The target was a cupin domain-containing protein from Planctomycetia.

Target sequence: MNCTRIDFGSAPWVTLADGAREKRVAFDGCAMRLLELQPPFREEDWCAKAHRGYVVDGAFDLEFRDRIESLRAGDGLHVESGPGQEHKAIVVGRVLLFLIE

Starting minibinder sequence: NAEAEMPQKVYDFAKWARKQGMTLEEFKPAIRAFLRANGETDPELFAKFAELGDSYFDSGQNI

The predicted pose of the binder on its target:
């Protein structure tokens, strides 16, 4: 098994929207992301993509159609893709996430 | 303003291409032409940025 160091420290930020930016490394059919969300970021559309990750810093809520999951630093995140798993981030303060997709 | 770094240009291009309704098959040659037009000549960086572009295009970039 080969090991490749990912230097997020030197990677540039990419602005996705007002209050949303990330660092992304894509390889071998997947991506590793360092995602920062903060006000005034609002998700406009429901997301149906799978997410696997970890809350590095801060906290946020993940809204599903039938429930809300609160997550904070130290929590892992696992969302499967598909119907009934649509979600939106609710961001009140800054949150930093590590995600694999 | 200072010229944006290539990853931002790649993201912006992928976002624009999705708004144009490109398929992934149309996007792959388009991002590579984009990188050439923006002067990326290092083969390793070219491959990296093309793969990054494919990733942004495919993801649709919601949380």
């Amino acid at each position: 098994m080969n090991c490749t160091r990912i230097d997020f420290g030197s990677a540039p930020w990419v602005t996705l929207a007002d209050g949303a930016r990330e660092k992304r490394v894509a390889f071998d059919g997947c991506a590793m992301r360092l995602l920062e969300l903060q006000p005034p970021f609002r998700e406009e559309d429901w997301c149906a993509k799978a997410h696997r990750g970890y809350v590095v810093d801060g906290a946020f809520d993940l809204e599903f159609r039938d429930r809300i999951e609160s997550l904070r630093a130290g929590d892992g995140l696992h969302v499967e893709s598909g119907p009934g798993q649509e979600h939106k981030a609710i961001v009140v303060g800054r949150v930093l996430l590590f995600l694999i997709e | 303003n200072a010229e944006a770094e290539m990853p931002q240009k790649v993201y912006d291009f992928a976002k624009w291409a999705r708004k144009q309704g490109m398929t992934l098959e149309e996007f792959k040659p388009a991002i590579r032409a984009f990188l050439r037009a923006n002067g990326e000549t290092d083969p390793e960086l070219f491959a990296k940025f093309a793969e990054l572009g494919d990733s942004y295009f495919d993801s649709g970039q919601n949380i």

Every structure here was predicted, and every effect on binding was judged from those models rather than measured.

## Round 1: E5R+Y11R+Q61Y

In the prediction, E5R+Y11R+Q61Y seemed to hurt binding badly. On the binder's first helix, E5 had rested against target P12, while Y11 lay over target V14 and L16 and hydrogen-bonded to the L16 backbone. Binder Q61, in the terminal loop, had only grazed target R24 and R33. The variant could not be placed reliably. Swapping an aromatic ring for a charge over greasy residues was a plausible cause, though no substitution was tested alone.

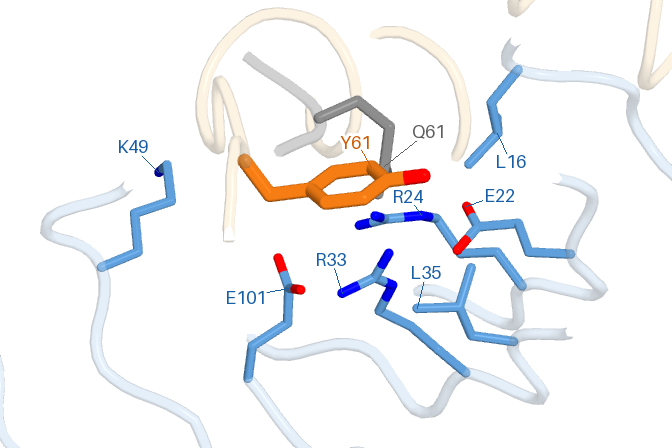
Q61Y, laid onto the earlier pose near target R24, R33 and K49, with the old side chain gray, the new one orange and target residues blue. These views use one predicted model apiece and draw its polar contacts as dashes; only those that persist from model to model count as bonds in the text.

## Round 2: S55E

Relative to the baseline, still the starting design, S55E was predicted to bind worse. Serine on the binder's third helix had hydrogen-bonded to target R24. Glutamate might have suggested a salt bridge, but no convincing complex emerged, perhaps because the longer side chain did not fit.

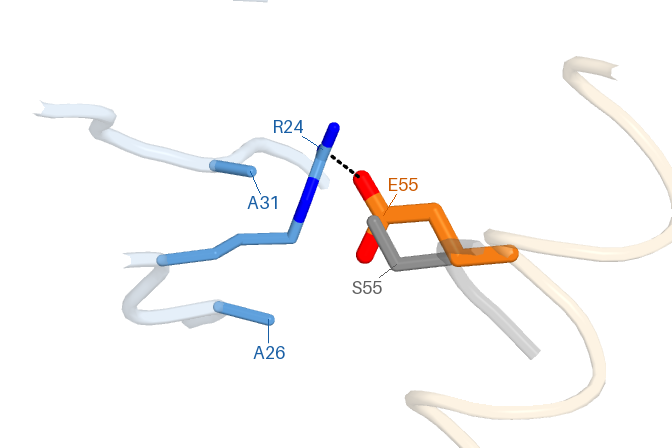
S55E with target R24, A26 and A31.

## Round 3: Q8R

With Q8R, the binder was expected to hold the target far less avidly. Q8, in the first helix, had leaned on target V14 and T15 and hydrogen-bonded to the T15 backbone. Arginine left the docking uncertain, possibly because it could not reproduce the amide's fit against that strand.

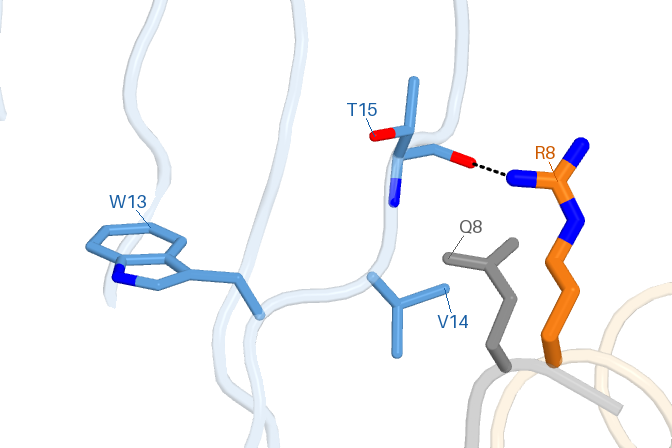
Q8R with target W13, V14 and T15.

## Round 4: Y56Q

Computed against the baseline, Y56Q came out flat for binding. The third-helix tyrosine had pressed against target E22 and R24, with a hydrogen bond to E22. Glutamine merely brushed these and V14, but binder S59 gained a hydrogen bond to R24, which may have compensated. Tyrosine stayed.

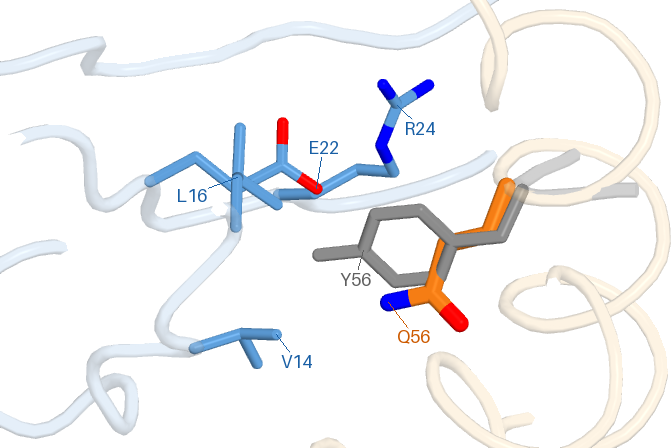
Y56Q with target V14, L16, E22 and R24.

## Round 5: E5Q+P7A

E5Q+P7A seemed to help predicted binding, and this became the baseline. Both first-helix residues had touched target P12. Alanine kept that contact, glutamine had no lasting partner, and binder E3 now reached P12 too. Replacing proline may have let the helix settle differently, but the two substitutions were not separated.

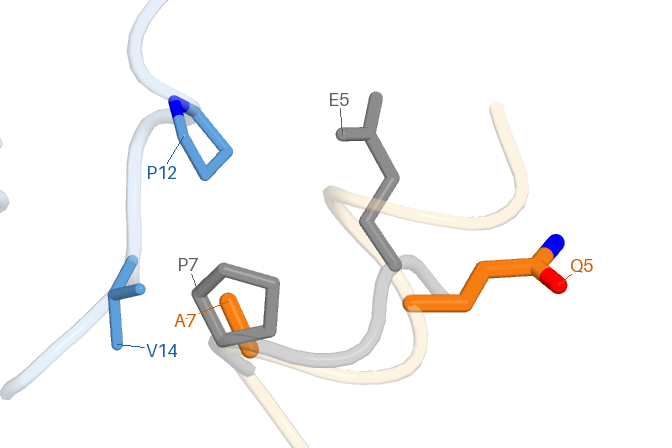
E5Q+P7A with target P12 and V14.

## Round 6: E3K+A7G

Next to the new baseline, E3K+A7G probably bound worse, according to the model. Binder E3 and A7 had both rested on target P12. Lysine now only skimmed it, and glycine made just a faint contact with target V14. Glycine has no methyl to set against a proline ring and tends to loosen helices, though the charge reversal could also have mattered.

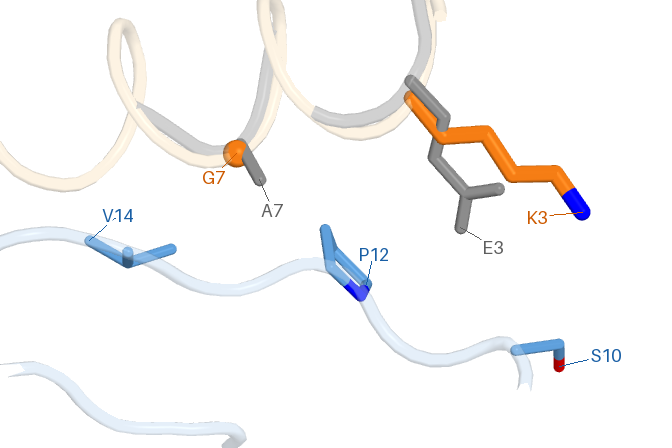
E3K+A7G with target S10, P12 and V14.

## Round 7: E51Q+L52F

With E51Q+L52F, the modelled binder may well have bound less avidly. On its third helix, E51 had touched target A26 and hydrogen-bonded to the backbone of target D28. Glutamine lay against target A26 and F27 without that bond. Phenylalanine kept leucine's contact with target R24 and added V14, but touching more residues did not rescue the pair.

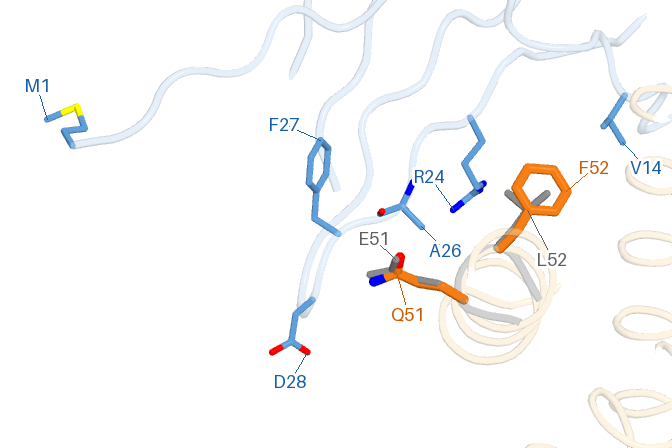
E51Q+L52F with target V14, R24, A26, F27 and D28.

## Round 8: I63R

The computed outcome of I63R was strongly negative for binding. The binder's C-terminal isoleucine had nestled among target L16, L35 and F41, and with arginine there was no trustworthy pose. That hydrophobic patch, with target R33 nearby, was presumably a poor home for a positive charge.

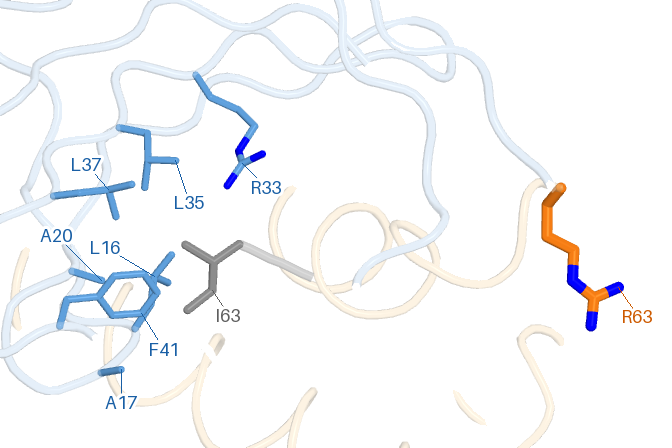
I63R, laid onto the earlier pose, with target L16, R33, L35 and F41.

## Round 9: L52D

L52D appeared to do heavy damage to predicted binding. Leucine had lain against target R24. Aspartate instead hydrogen-bonded to the backbone of target A26, and binder E3 lost touch with target P12. Arginine has a nonpolar stem as well as a charged tip, and leucine's fit against it apparently counted for more than an opposite charge.

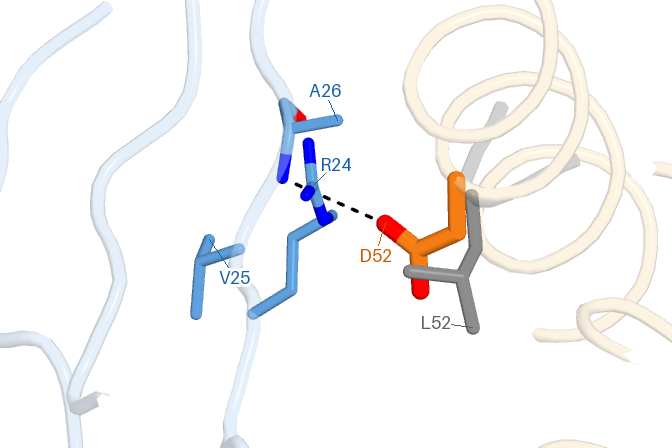
L52D with target R24, V25 and A26.

## Round 10: Y56W

Relative to the baseline, Y56W was predicted to bind better, and it was carried forward. Like tyrosine, tryptophan hydrogen-bonded to target E22 and lay against R24, but it also reached V14. The indole likely suited this mixed surface, offering an NH to the carboxylate and a broad face to the arginine and valine.

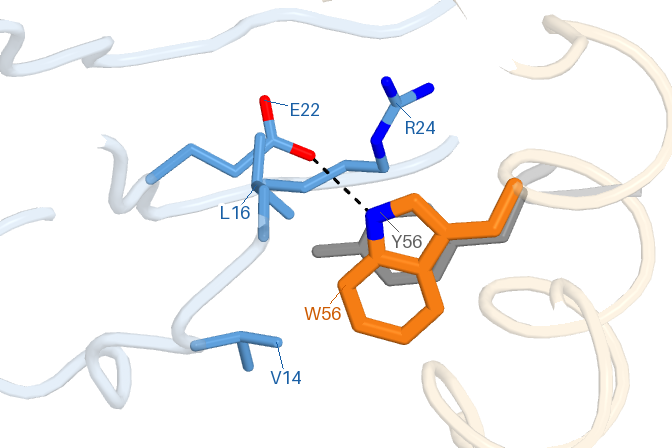
Y56W with target V14, L16, E22 and R24.

## Round 11: L52F

With L52F alone, the binder was expected to bind much less avidly. Where leucine had sat firmly against target R24, phenylalanine only grazed R24, V25 and A26. Binder S59 also lost a hydrogen bond to target E101. Together with the aspartate result, this suggested that the position needed leucine's shape as well as its hydrophobicity.

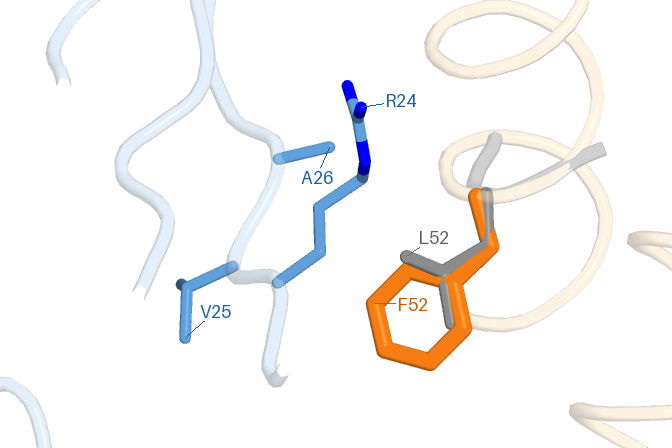
L52F with target R24, V25 and A26.

## Round 12: Q8S

Computed against the baseline, Q8S was negative for binding. Glutamine's contact with target T15 and its bond to that backbone gave way to a slight touch on V14, and binder A7 slipped off target P12. Serine was probably too short. Since the longer arginine had also fared poorly, glutamine seemed well matched to the gap.

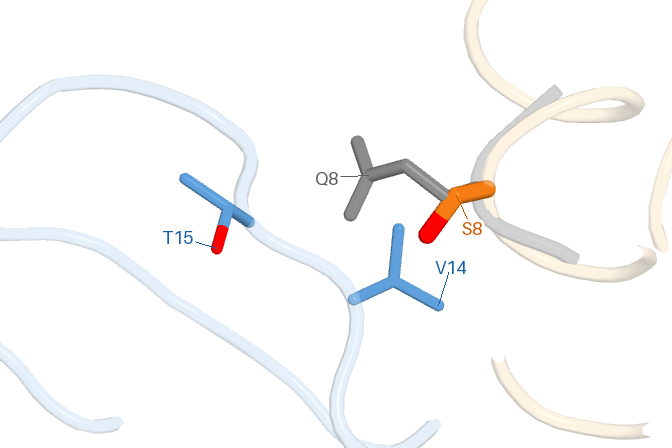
Q8S with target V14 and T15.

## Round 13: A7Q

A7Q seemed not to matter for predicted binding. Glutamine rested on target P12 as alanine had, although binder E3 lost its own contact there. This edge of the interface apparently had room for a larger side chain without rewarding it, and alanine was retained.

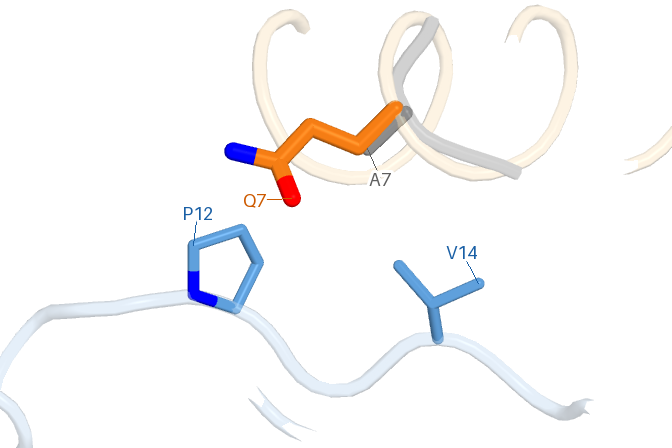
A7Q with target P12 and V14.

## Round 14: E3I+Y11W+E51K

Compared with the baseline, E3I+Y11W+E51K probably bound far worse in the model. The original residues had met target P12, the V14 and L16 pair, and A26, respectively, with Y11 and E51 also bonding to target backbone. The variant found no dependable placement. Tryptophan lacks the tyrosine hydroxyl and may have crowded the strand, but blame could not be assigned.

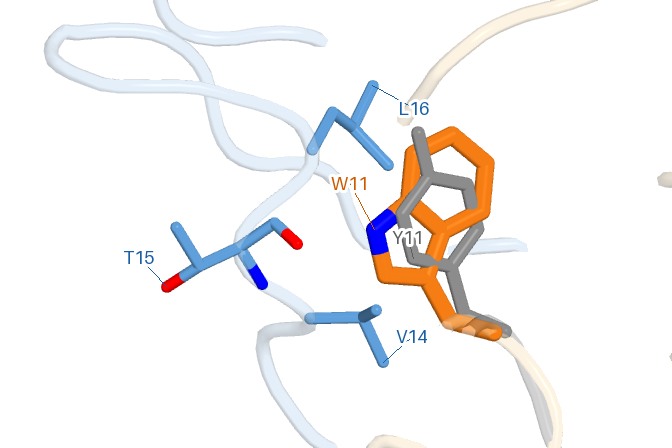
Y11W, laid onto the earlier pose, with target V14, T15 and L16.

## Round 15: A4G

With A4G, the binder was expected to bind about as before. Alanine and glycine alike only skimmed target P12, so removing a methyl near the start of the first helix presumably cost little. The baseline stood.

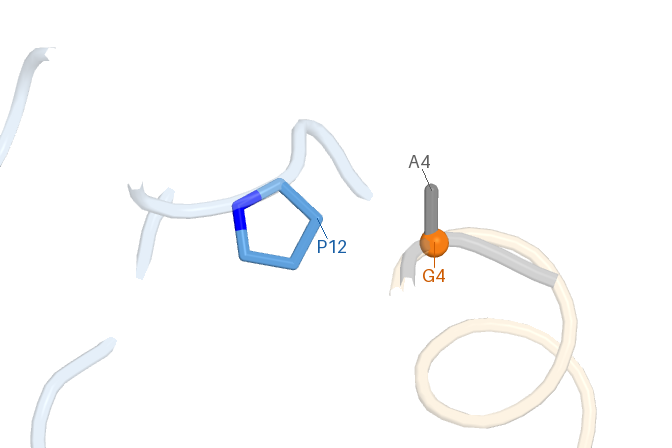
A4G with target P12.

## Round 16: E51A+S55T

For E51A+S55T, the computed effect on binding was sharply negative. Binder E51 had touched target A26 and bonded to the D28 backbone, while S55 had bonded to target R24. The variant's pose was unresolved. Threonine keeps a hydroxyl, but its branching suits helices less and may have crowded R24. Shortening position 51 could also have contributed.

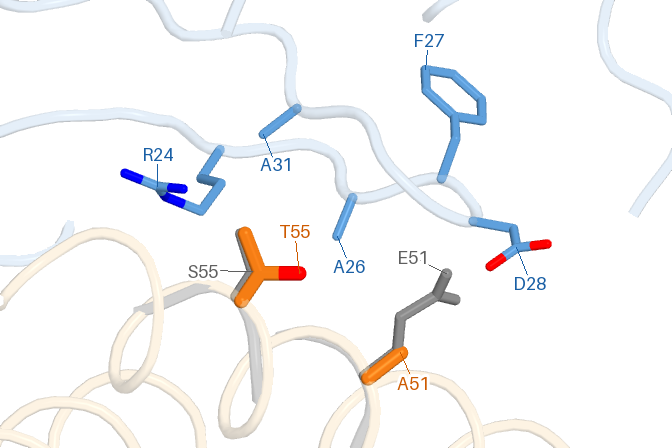
E51A+S55T, laid onto the earlier pose, with target R24, A26 and D28.

## Round 17: E26Q+E51R+I63Y

E26Q+E51R+I63Y seemed to help binding in the prediction and became the baseline. Binder position 26, in the second helix, had no stable target contact before or after. R51 still touched target A26 but gave up the bond to D28.

Binder Y63 kept isoleucine's contacts with target L16 and F41 and its backbone hydrogen bond to R33, while trading L35 for A17, A20 and E43. A ring with a polar tip plausibly suited this greasy patch with an acidic rim, although the gain belonged to the three substitutions together.

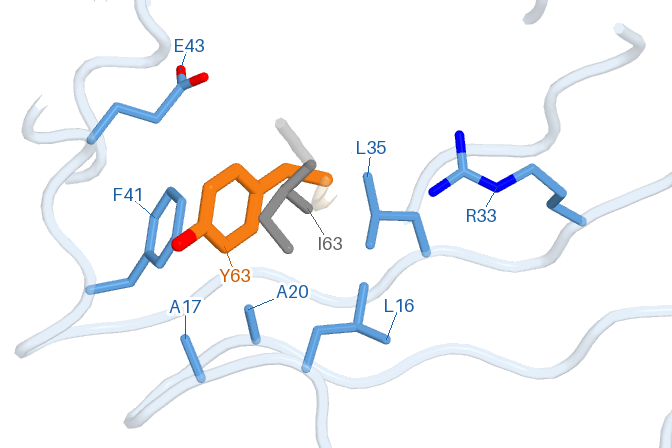
I63Y with target L16, A17, A20, R33, F41 and E43.

## Round 18: Q61L

Relative to that baseline, Q61L was predicted to bind better, and it was kept. Neither side chain touched the target consistently. Instead, the backbone hydrogen bond to target K49 passed from binder S59 to N62, and S59 lost its bond to target E101. The terminal loop may have rearranged favorably, but the contacts did not fully explain the gain.

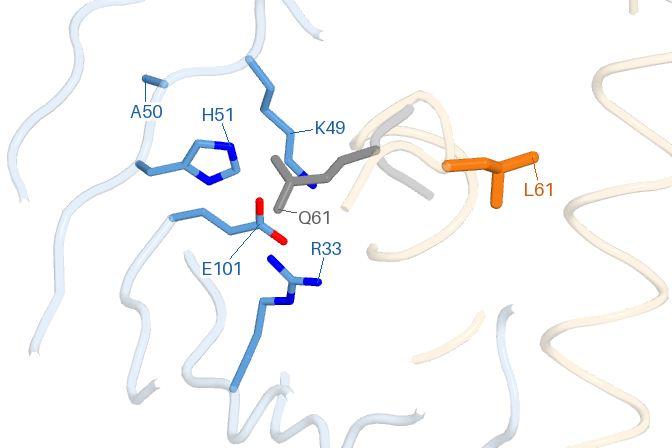
Q61L with target R33, K49, H51 and E101.

## Round 19: E3A+L52F+Y63M

With E3A+L52F+Y63M, the modelled binder may well have bound far less avidly. A3 only brushed target P12, where glutamate had rested, and F52 again loosened the contact with target R24. M63 kept most of tyrosine's contacts, including the backbone bond to target R33, exchanging A17 for L35. L52F was the likeliest culprit given its earlier result alone, so methionine could not be judged separately.

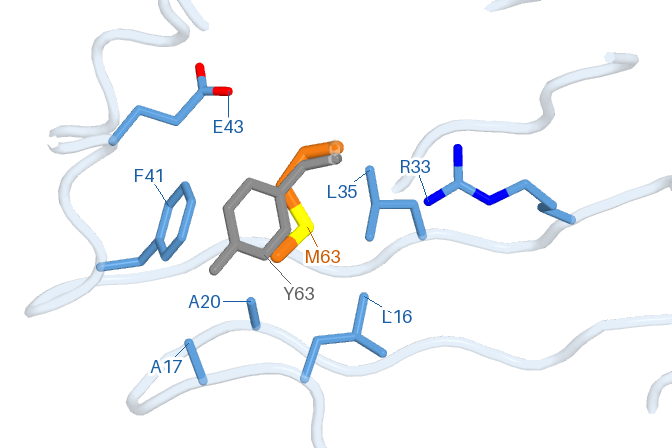
Y63M with target L16, A20, R33, L35, F41 and E43.

## The resulting design

The best design was the one from round 18, carrying E5Q+P7A+E26Q+E51R+Y56W+Q61L+I63Y. It was predicted to bind far better than the start, with a confidently modelled interface.

Final sequence: NAEAQMAQKVYDFAKWARKQGMTLEQFKPAIRAFLRANGETDPELFAKFARLGDSWFDSGLNY

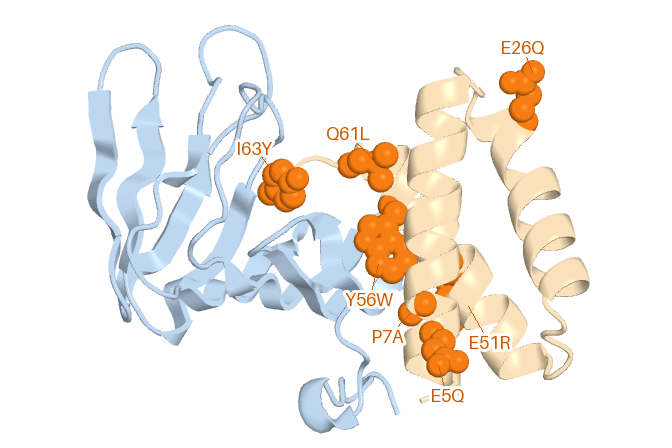
The whole final complex, with the target pale blue, the binder pale orange and the side chains that differ from the start as orange spheres.

## What this target wanted

Along the target's V14 to L16 strand, the predictions favored glutamine at binder position 8, bonding to the T15 backbone, and tyrosine at 11, covering V14 and L16, though Y11 was only ever changed alongside other residues. The edge at target P12 was more forgiving, accepting alanine or glutamine at binder position 7.

Around target R24, they favored close fit over added negative charge: leucine at binder position 52, a small hydrogen-bonding serine at 55, and tryptophan at 56, bridging to target E22 and V14. Binder position 51 could be arginine, at least with its accompanying substitutions.

In the binder's terminal loop, they favored leucine at 61 and a sizeable, largely nonpolar residue at 63, tyrosine in the best design, over target L16 and F41, with the loop's backbone bonding to target R33 and K49. The substitutions to avoid, by these predictions, were arginine or serine at binder position 8, aspartate or phenylalanine at 52, glutamate at 55, and arginine at 63.